# Interface chemistry of a minibinder against a DUF7716 protein

The target is a bacterial DUF7716 domain-containing protein.

Target sequence: MLMMKSFNSINKLVDAFKEDLTIGEQICVYTKPNVDEFVLGQEYWIDDYPDIDDDDNEVFPSGVIGNHLVYLYSGQQFADVIGNVSEQKATATLSDYVAALNYYNQHDTFMDFSS

Starting binder sequence: MKKENVKQFAKFAFVRLAKNEDVKKKIKKKGLTLKEARELFAEYYYEKRKKAPMPLKEIAEKFFSLLD

Backbone model:
């Protein structure tokens, strides 16, 4: 069980995933209500995946509930995007990763950097 | 990549996808409970995802097409 952790910018999380994509197996990214994308300089939280009970209810971590946060991104999808960007563009910048994360969230597919 | 962690994500994702009434109808027509369909989807997702990263929506669309 992970302890909730917050940070003021997505850059540290992106860097952590670039070093080890398996982080995504254990965490989700949460944020304040009405925040639906990654913006540099905005605060985000990590915590465990929700559990699903026998009635198909999402059971969010107590820290998520207690801080009135909402789900933004799964660690698995985050890892998939980070890995995909790194494969396409070895020189990818933080802005490239953030754009790709938001693109995936909006379009349900990977952003193309090949051209 | 740990299978159970990937499947946990897939189950969470399935619950959100199954809020769609058309999805519920397909599941019911096949004689499945939502829980049964969730477990089948989780296994299907893992099998597809372990071969190569693939968007959730793409895998989900393929899964639901098998129920038609």
């Amino acid at each position: 069980m992970l302890m909730m952790k917050s940070f003021n910018s997505i850059n540290k999380l992106v860097d952590a995933f670039k070093e080890d994509l398996t982080i995504g197996e254990q965490i989700c990214v949460y944020t304040k209500p009405n925040v639906d994308e990654f913006v540099l300089g905005q605060e985000y939280w990590i915590d465990d995946y929700p559990d699903i009970d026998d009635d198909d209810n999402e059971v969010f971590p107590s820290g998520v509930i207690g801080n009135h946060l909402v789900y933004l991104y799964s660690g698995q999808q985050f890892a998939d995007v980070i890995g995909n960007v790194s494969e396409q563009k070895a020189t990818a910048t933080l802005s490239d990763y953030v754009a790709a994360l938001n693109y995936y969230n909006q379009h349900d597919t990977f952003m193309d950097f090949s051209s | 990549m740990k299978k159970e962690n990937v499947k946990q994500f897939a189950k969470f994702a399935f619950v959100r996808l199954a809020k769609n009434e058309d999805v519920k109808k397909k599941i019911k027509k096949k004689g499945l409970t939502l829980k049964e369909a969730r477990e089948l989807f989780a296994e299907y997702y893992y099998e597809k995802r372990k071969k190569a990263p693939m968007p959730l929506k793409e895998i989900a669309e393929k899964f639901f097409s098998l129920l038609d």

Every structure and binding effect described here is a computational prediction, not a measurement.

## The binder's N-terminus and helix 3

The first design carries K2G, and no effect on affinity is expected. Lys2, in the binder's N-terminal loop, only grazes target Glu25, and glycine does the same. A hydrogen bond from binder Asn5 to Glu25 disappears at no evident cost, and the starting sequence remains the current lead.

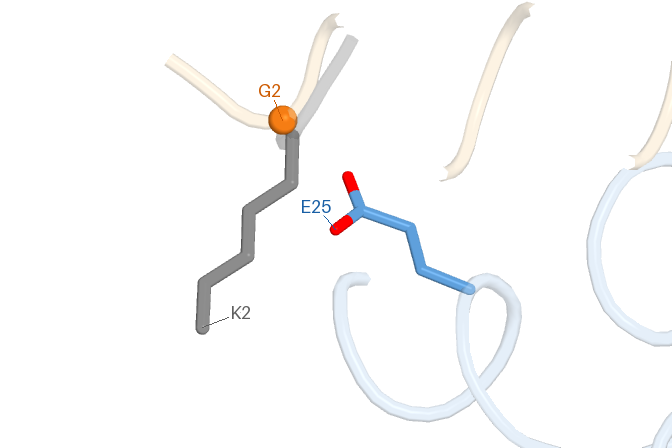
K2G beside target Glu25, with the old side chain in gray, the new one in orange and the target residue in blue. Here and below, any dashes link polar atoms that lie close in one sampled model; the text follows the consensus of the predictions, so the two can differ.

M1G, when compared with the current lead, produces about equivalent predicted binding. Met1 just brushes target Glu25, whereas glycine makes no lasting contact. Binder Asn5 shifts its hydrogen bond to the Glu25 backbone and meets target Tyr49, while binder Val6 settles against target Gln76. Methionine apparently contributes little, and the swap is not retained.

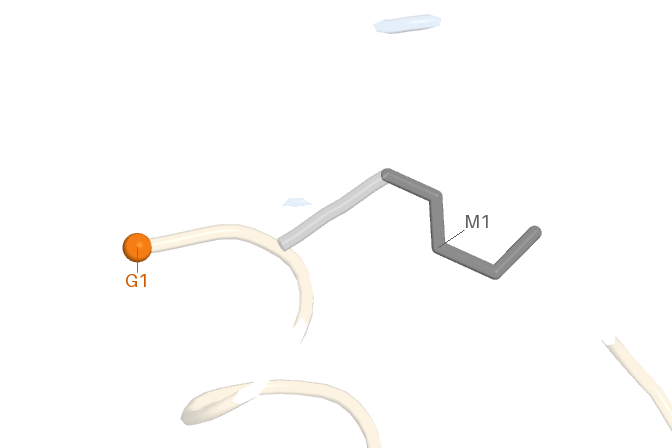
M1G, with the old binder superimposed on the new pose.

If the binder undergoes R38D, its complex is predicted to form about as readily. Arg38 in helix 3 makes a salt bridge with target Asp56, while aspartate has no stable partner. Binder Leu34 moves against Asp56, so the bridge may be either dispensable or compensated. The current lead is unchanged.

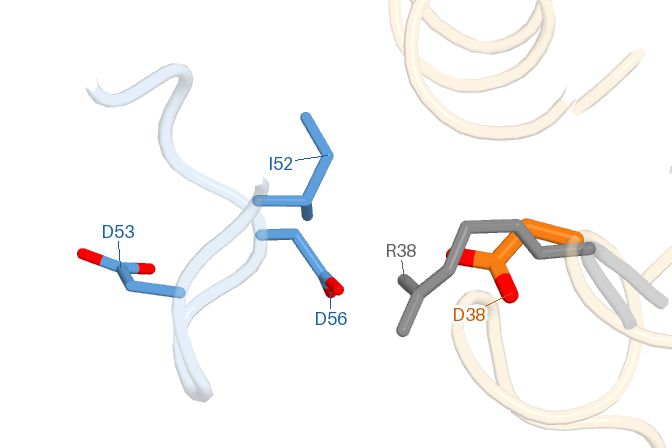
R38D with target Ile52, Asp53 and Asp56.

## Around target Glu25 and Gln76

From what the model says, M1Q likely enhances binding greatly. Where methionine only skims target Glu25, glutamine rests against it and hydrogen-bonds to target Gln76. Its amide can both donate and accept hydrogen bonds, which plausibly secures the end of the chain on this polar patch. This design becomes the current lead.

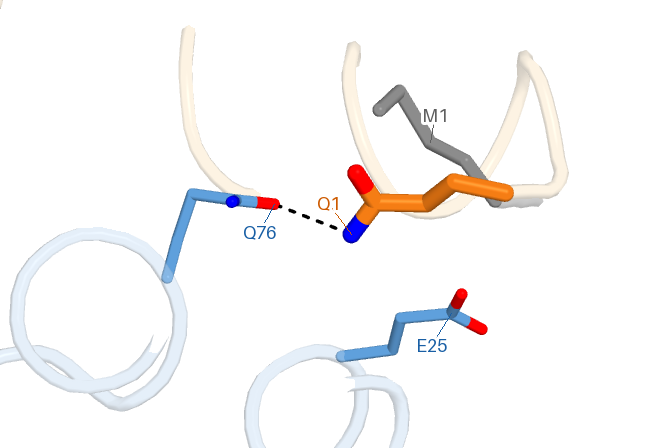
M1Q with target Glu25 and Gln76.

Following Y45R, the binder is predicted to bind more weakly. Tyr45 in helix 3 lies at the fringe of target Gln76 and Asp80. Arginine hydrogen-bonds to Gln76, but binder Gln1 loses its own bond to that residue. Binder Asn5 trades its original hold on target Glu25 for backbone-mediated bonds to Glu25 and Gln76, and binder Val6 also meets Gln76. Arginine may be competing for a partner that is already well used, and the swap is set aside.

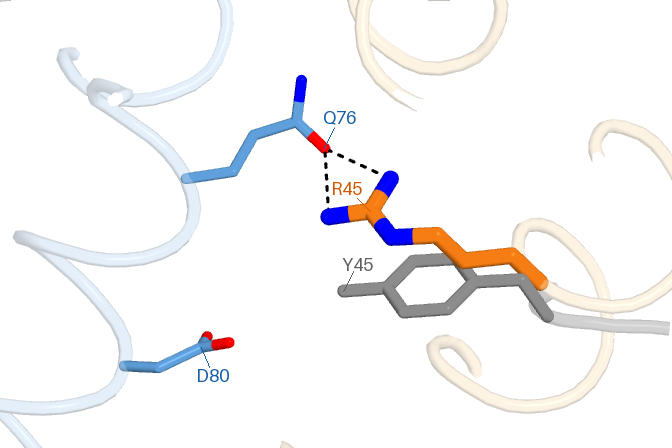
Y45R with target Gln76 and Asp80.

## Helix 1 and the target's Asp56 edge

Given F9Q, the model would expect diminished binding. Phe9 in binder helix 1 lies against target Tyr49, Ser74, Gln76 and Gln77. Glutamine keeps Tyr49 and Gln76 and bonds to the backbone of target Glu25, but packing is also lost between binder Asn5 and Glu25 and between binder Pro55 and target Thr109. A hydrogen bond seems a poor exchange for the ring's broad surface, and Phe9 stays.

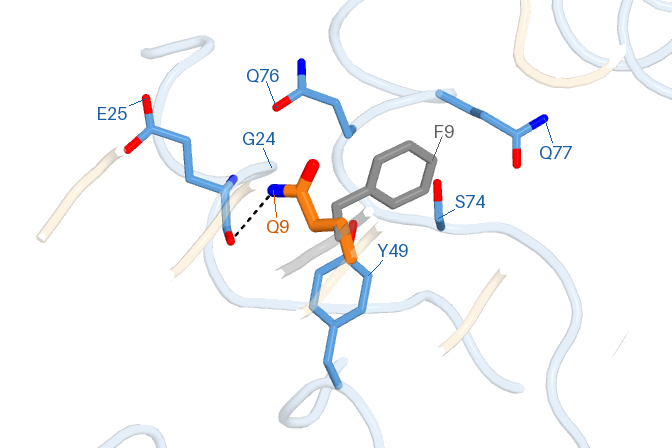
F9Q with target Glu25, Tyr49, Ser74, Gln76 and Gln77.

The predicted effect of L34F on affinity is detrimental. Leu34 in helix 3 scarcely reaches target Asp56, whereas phenylalanine presses against it. Elsewhere, binder Lys57 loses its salt bridge to target Asp108. A nonpolar ring offers little to a carboxylate and may hinder its solvation, and leucine is kept.

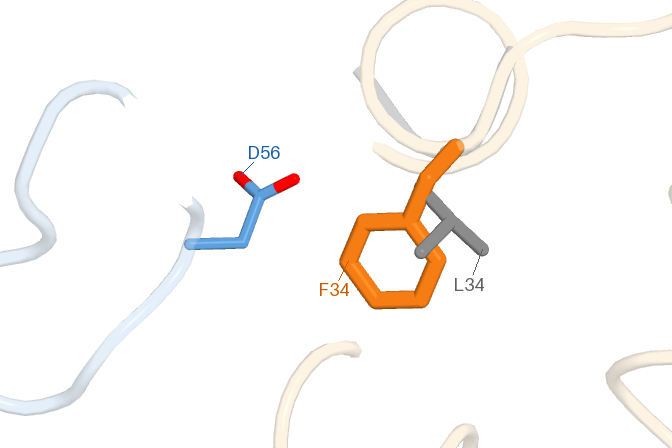
L34F beside target Asp56.

Relative to the current lead, N5D produces looser modelled binding. Asn5 in helix 1 hydrogen-bonds to target Glu25. Aspartate stays in contact but replaces a donor with a negative charge, which probably repels the glutamate. Binder Gln1 also loses its bond to target Gln76, and binder Lys19 its salt bridge to target Glu58. New packing of binder Gln8 on target Tyr49 and binder Arg49 on Gln76 does not make up the difference, so the swap is dropped.

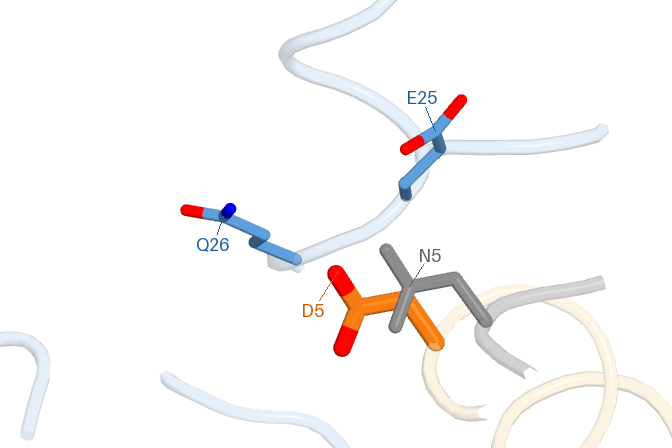
N5D with target Glu25 and Gln26.

If the binder undergoes L34Y, the complex is expected to form less readily. Like phenylalanine, tyrosine turns leucine's marginal contact with target Asp56 into close packing, and this time the bridge from binder Lys19 to target Glu58 is lost. Together, the aromatic swaps suggest that bulk here unsettles charge pairs elsewhere. Leu34 again stays.

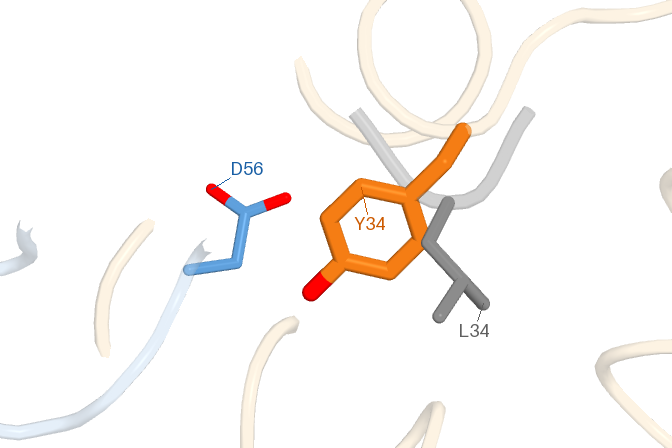
L34Y beside target Asp56.

According to the model, F9R likely diminishes binding severely. Of the ring's target partners, arginine keeps only Tyr49, although it adds a hydrogen bond to the Glu25 backbone. Binder Asn5 no longer lies against Glu25, and the bridge from binder Lys57 to target Asp108 breaks. As with glutamine, a flexible polar chain appears unable to stand in for a flat ring, and the current lead holds.

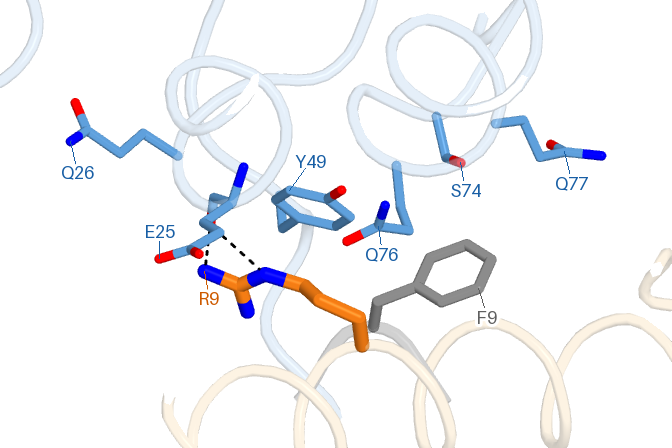
F9R with target Glu25, Tyr49, Ser74, Gln76 and Gln77.

## The binder's loops and aromatic face

Following A52G, the binder is predicted to bind more strongly. Neither residue makes a lasting target contact from this site in the loop between helices 3 and 4, so the contacts do not explain the gain. Glycine's backbone freedom may help the loop settle. The design, carrying M1Q and A52G, becomes the current lead.

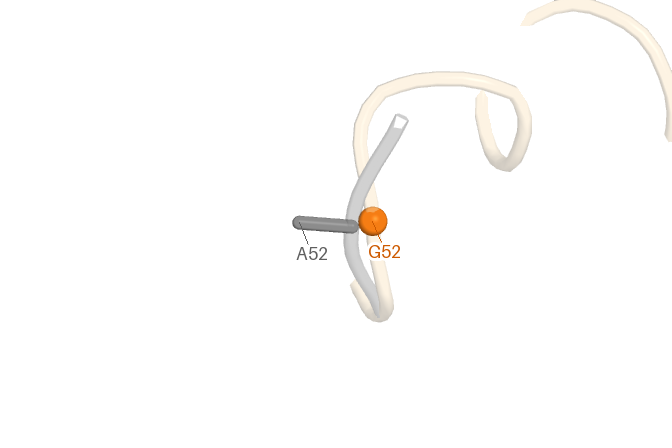
A52G, with no target residue near enough to be drawn.

Given Q1K, the model would expect sharply diminished binding. Lysine gives up glutamine's contacts with target Glu25 and Gln76 and finds no steady replacement. Binder Asn5 loses its hydrogen bond to Glu25 and binder Lys19 its bridge to target Glu58, although binder Phe12 and Pro55 gain packing on target Glu58 and Tyr104, respectively. A positive charge near Glu25 seems no substitute for the amide, and Gln1 is retained.

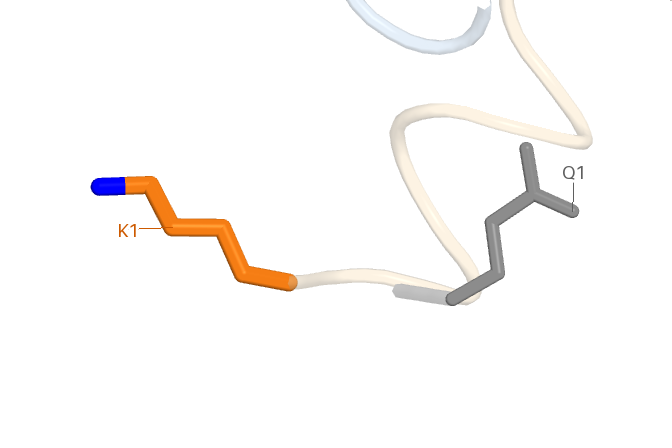
Q1K, with the old binder superimposed on the new pose.

The computed effect of F9L on affinity is strongly detrimental. Leucine still touches target Tyr49 and Gln76 but misses Ser74 and Gln77. Added packing by binder Phe12 on target Glu58 and binder Arg49 on Gln76 does not compensate. Since a hydrophobic replacement falls short just as polar ones do, the ring's size and shape probably matter, and the swap is discarded.

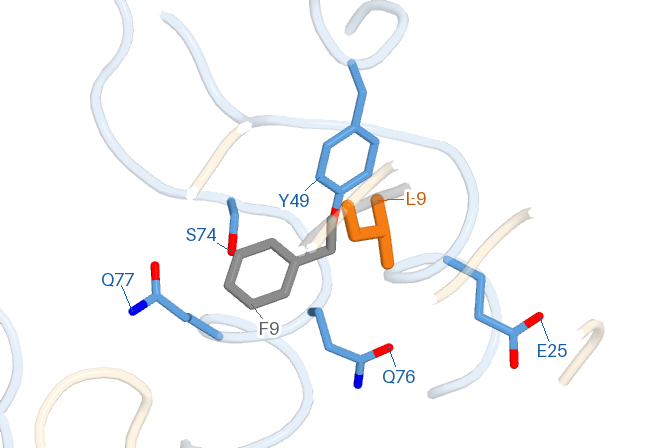
F9L with target Glu25, Tyr49, Ser74, Gln76 and Gln77.

## The target's Asp108 loop and Tyr49 patch

K57H, set against the current lead, produces roughly equivalent predicted binding. Lys57 in helix 4 lies against target Asp108 and forms a salt bridge with it. Histidine keeps the packing and supplies a hydrogen bond instead, which suggests that either kind of polar partner serves. The current lead keeps lysine.

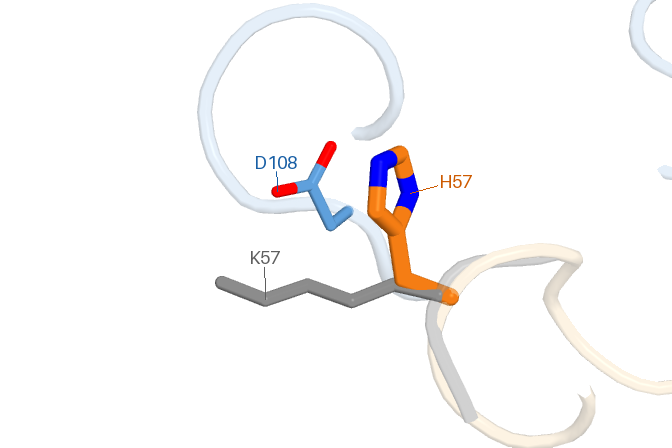
K57H beside target Asp108.

The model indicates that F12L likely weakens binding a great deal. Phe12 in helix 1 nestles among target Tyr49, Pro50 and Tyr71, whose rings are natural partners for an aromatic side chain. Leucine keeps Pro50 and Tyr71 but leaves Tyr49 for target Ile52 and Glu58.

The binder's N-terminus rearranges too: Gln1 releases target Glu25 and Gln76, Asn5 moves its bond to the Glu25 backbone, and Lys2 comes against Glu25. Binder Val15 also reaches target Asp56. The ring may therefore set the position of the whole helix, and Phe12 is kept.

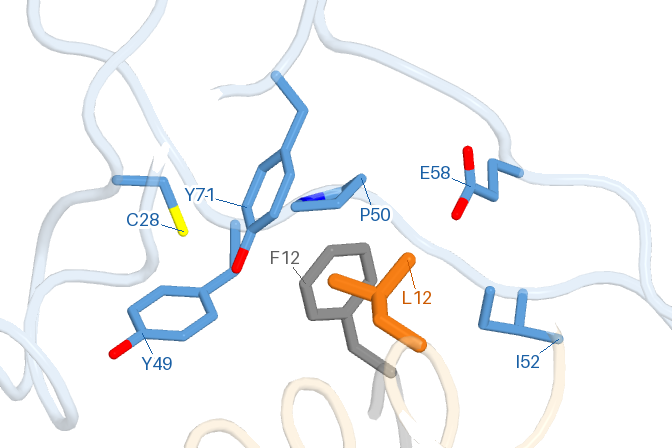
F12L with target Tyr49, Pro50, Ile52, Glu58 and Tyr71.

## Around target Asp80 and Phe110

Following P53V, the binder is expected to hold the target more strongly. Proline and valine alike sit against target Asp80, but with valine, binder Arg49 gains packing on target Gln76 and binder Pro55 on target Tyr104. Lifting proline's backbone constraint may let these neighbours seat better. The swap joins M1Q and A52G in the current lead.

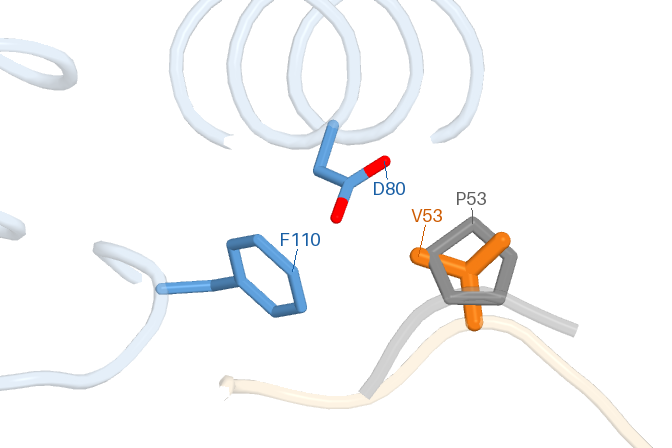
P53V with target Asp80 and Phe110.

Given M54K, the model would expect reduced binding. Met54 makes only glancing contact with target Asp80 and Phe110, and lysine lies more closely against them. However, binder Val53 leaves Asp80 and binder Pro55 loses its packing on target Tyr104 and Thr109. The local gain appears to come at the expense of the surrounding loop, and the swap is not adopted.

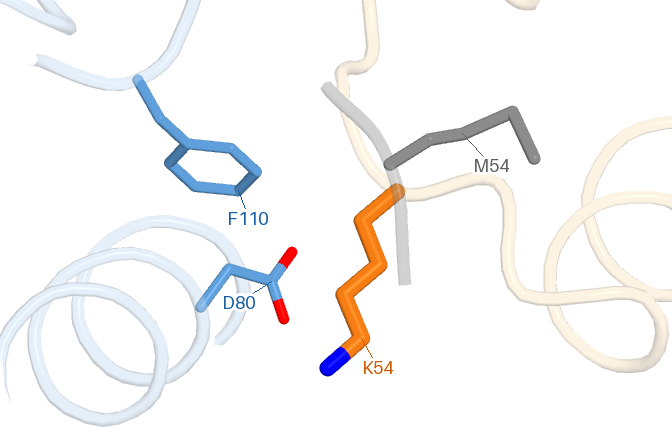
M54K with target Asp80 and Phe110.

## The interface as a whole

The best design combines M1Q, A52G and P53V. It is predicted to bind far better than the starting binder, and its interface is modelled with confidence.

Final binder sequence: QKKENVKQFAKFAFVRLAKNEDVKKKIKKKGLTLKEARELFAEYYYEKRKKGVMPLKEIAEKFFSLLD

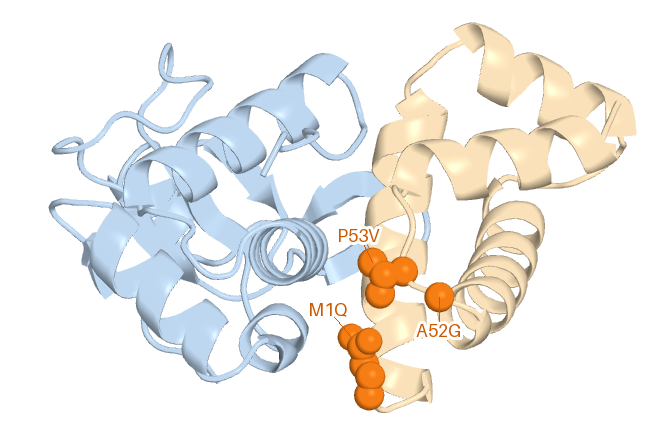
The final complex, with the target in pale blue, the binder in pale orange and the side chains that differ from the start as orange spheres.

The predictions favor a binder built around Phe9 and Phe12, whose rings cover the target surface around Tyr49, Tyr71 and Gln76. Beside them, they favor neutral amides at binder positions 1 and 5, hydrogen-bonded to target Gln76 and Glu25. In the loop after helix 3, they favor Gly52 and Val53, with Pro55 seated on target Tyr104, Thr109 and Phe110.

Basic binder residues meet the target's acids: Arg16 and Lys19 pair with Glu58, Arg38 with Asp56, Arg49 with Asp80, and Lys57 with Asp108. Only positions 38 and 57 are tested, and each tolerates the replacement tried.

The predictions argue against non-aromatic residues at binder positions 9 and 12, an acid at 5, aromatic bulk at 34, arginine at 45 and lysine at 1 or 54. More generally, they favor a new contact when it leaves the established ones in place.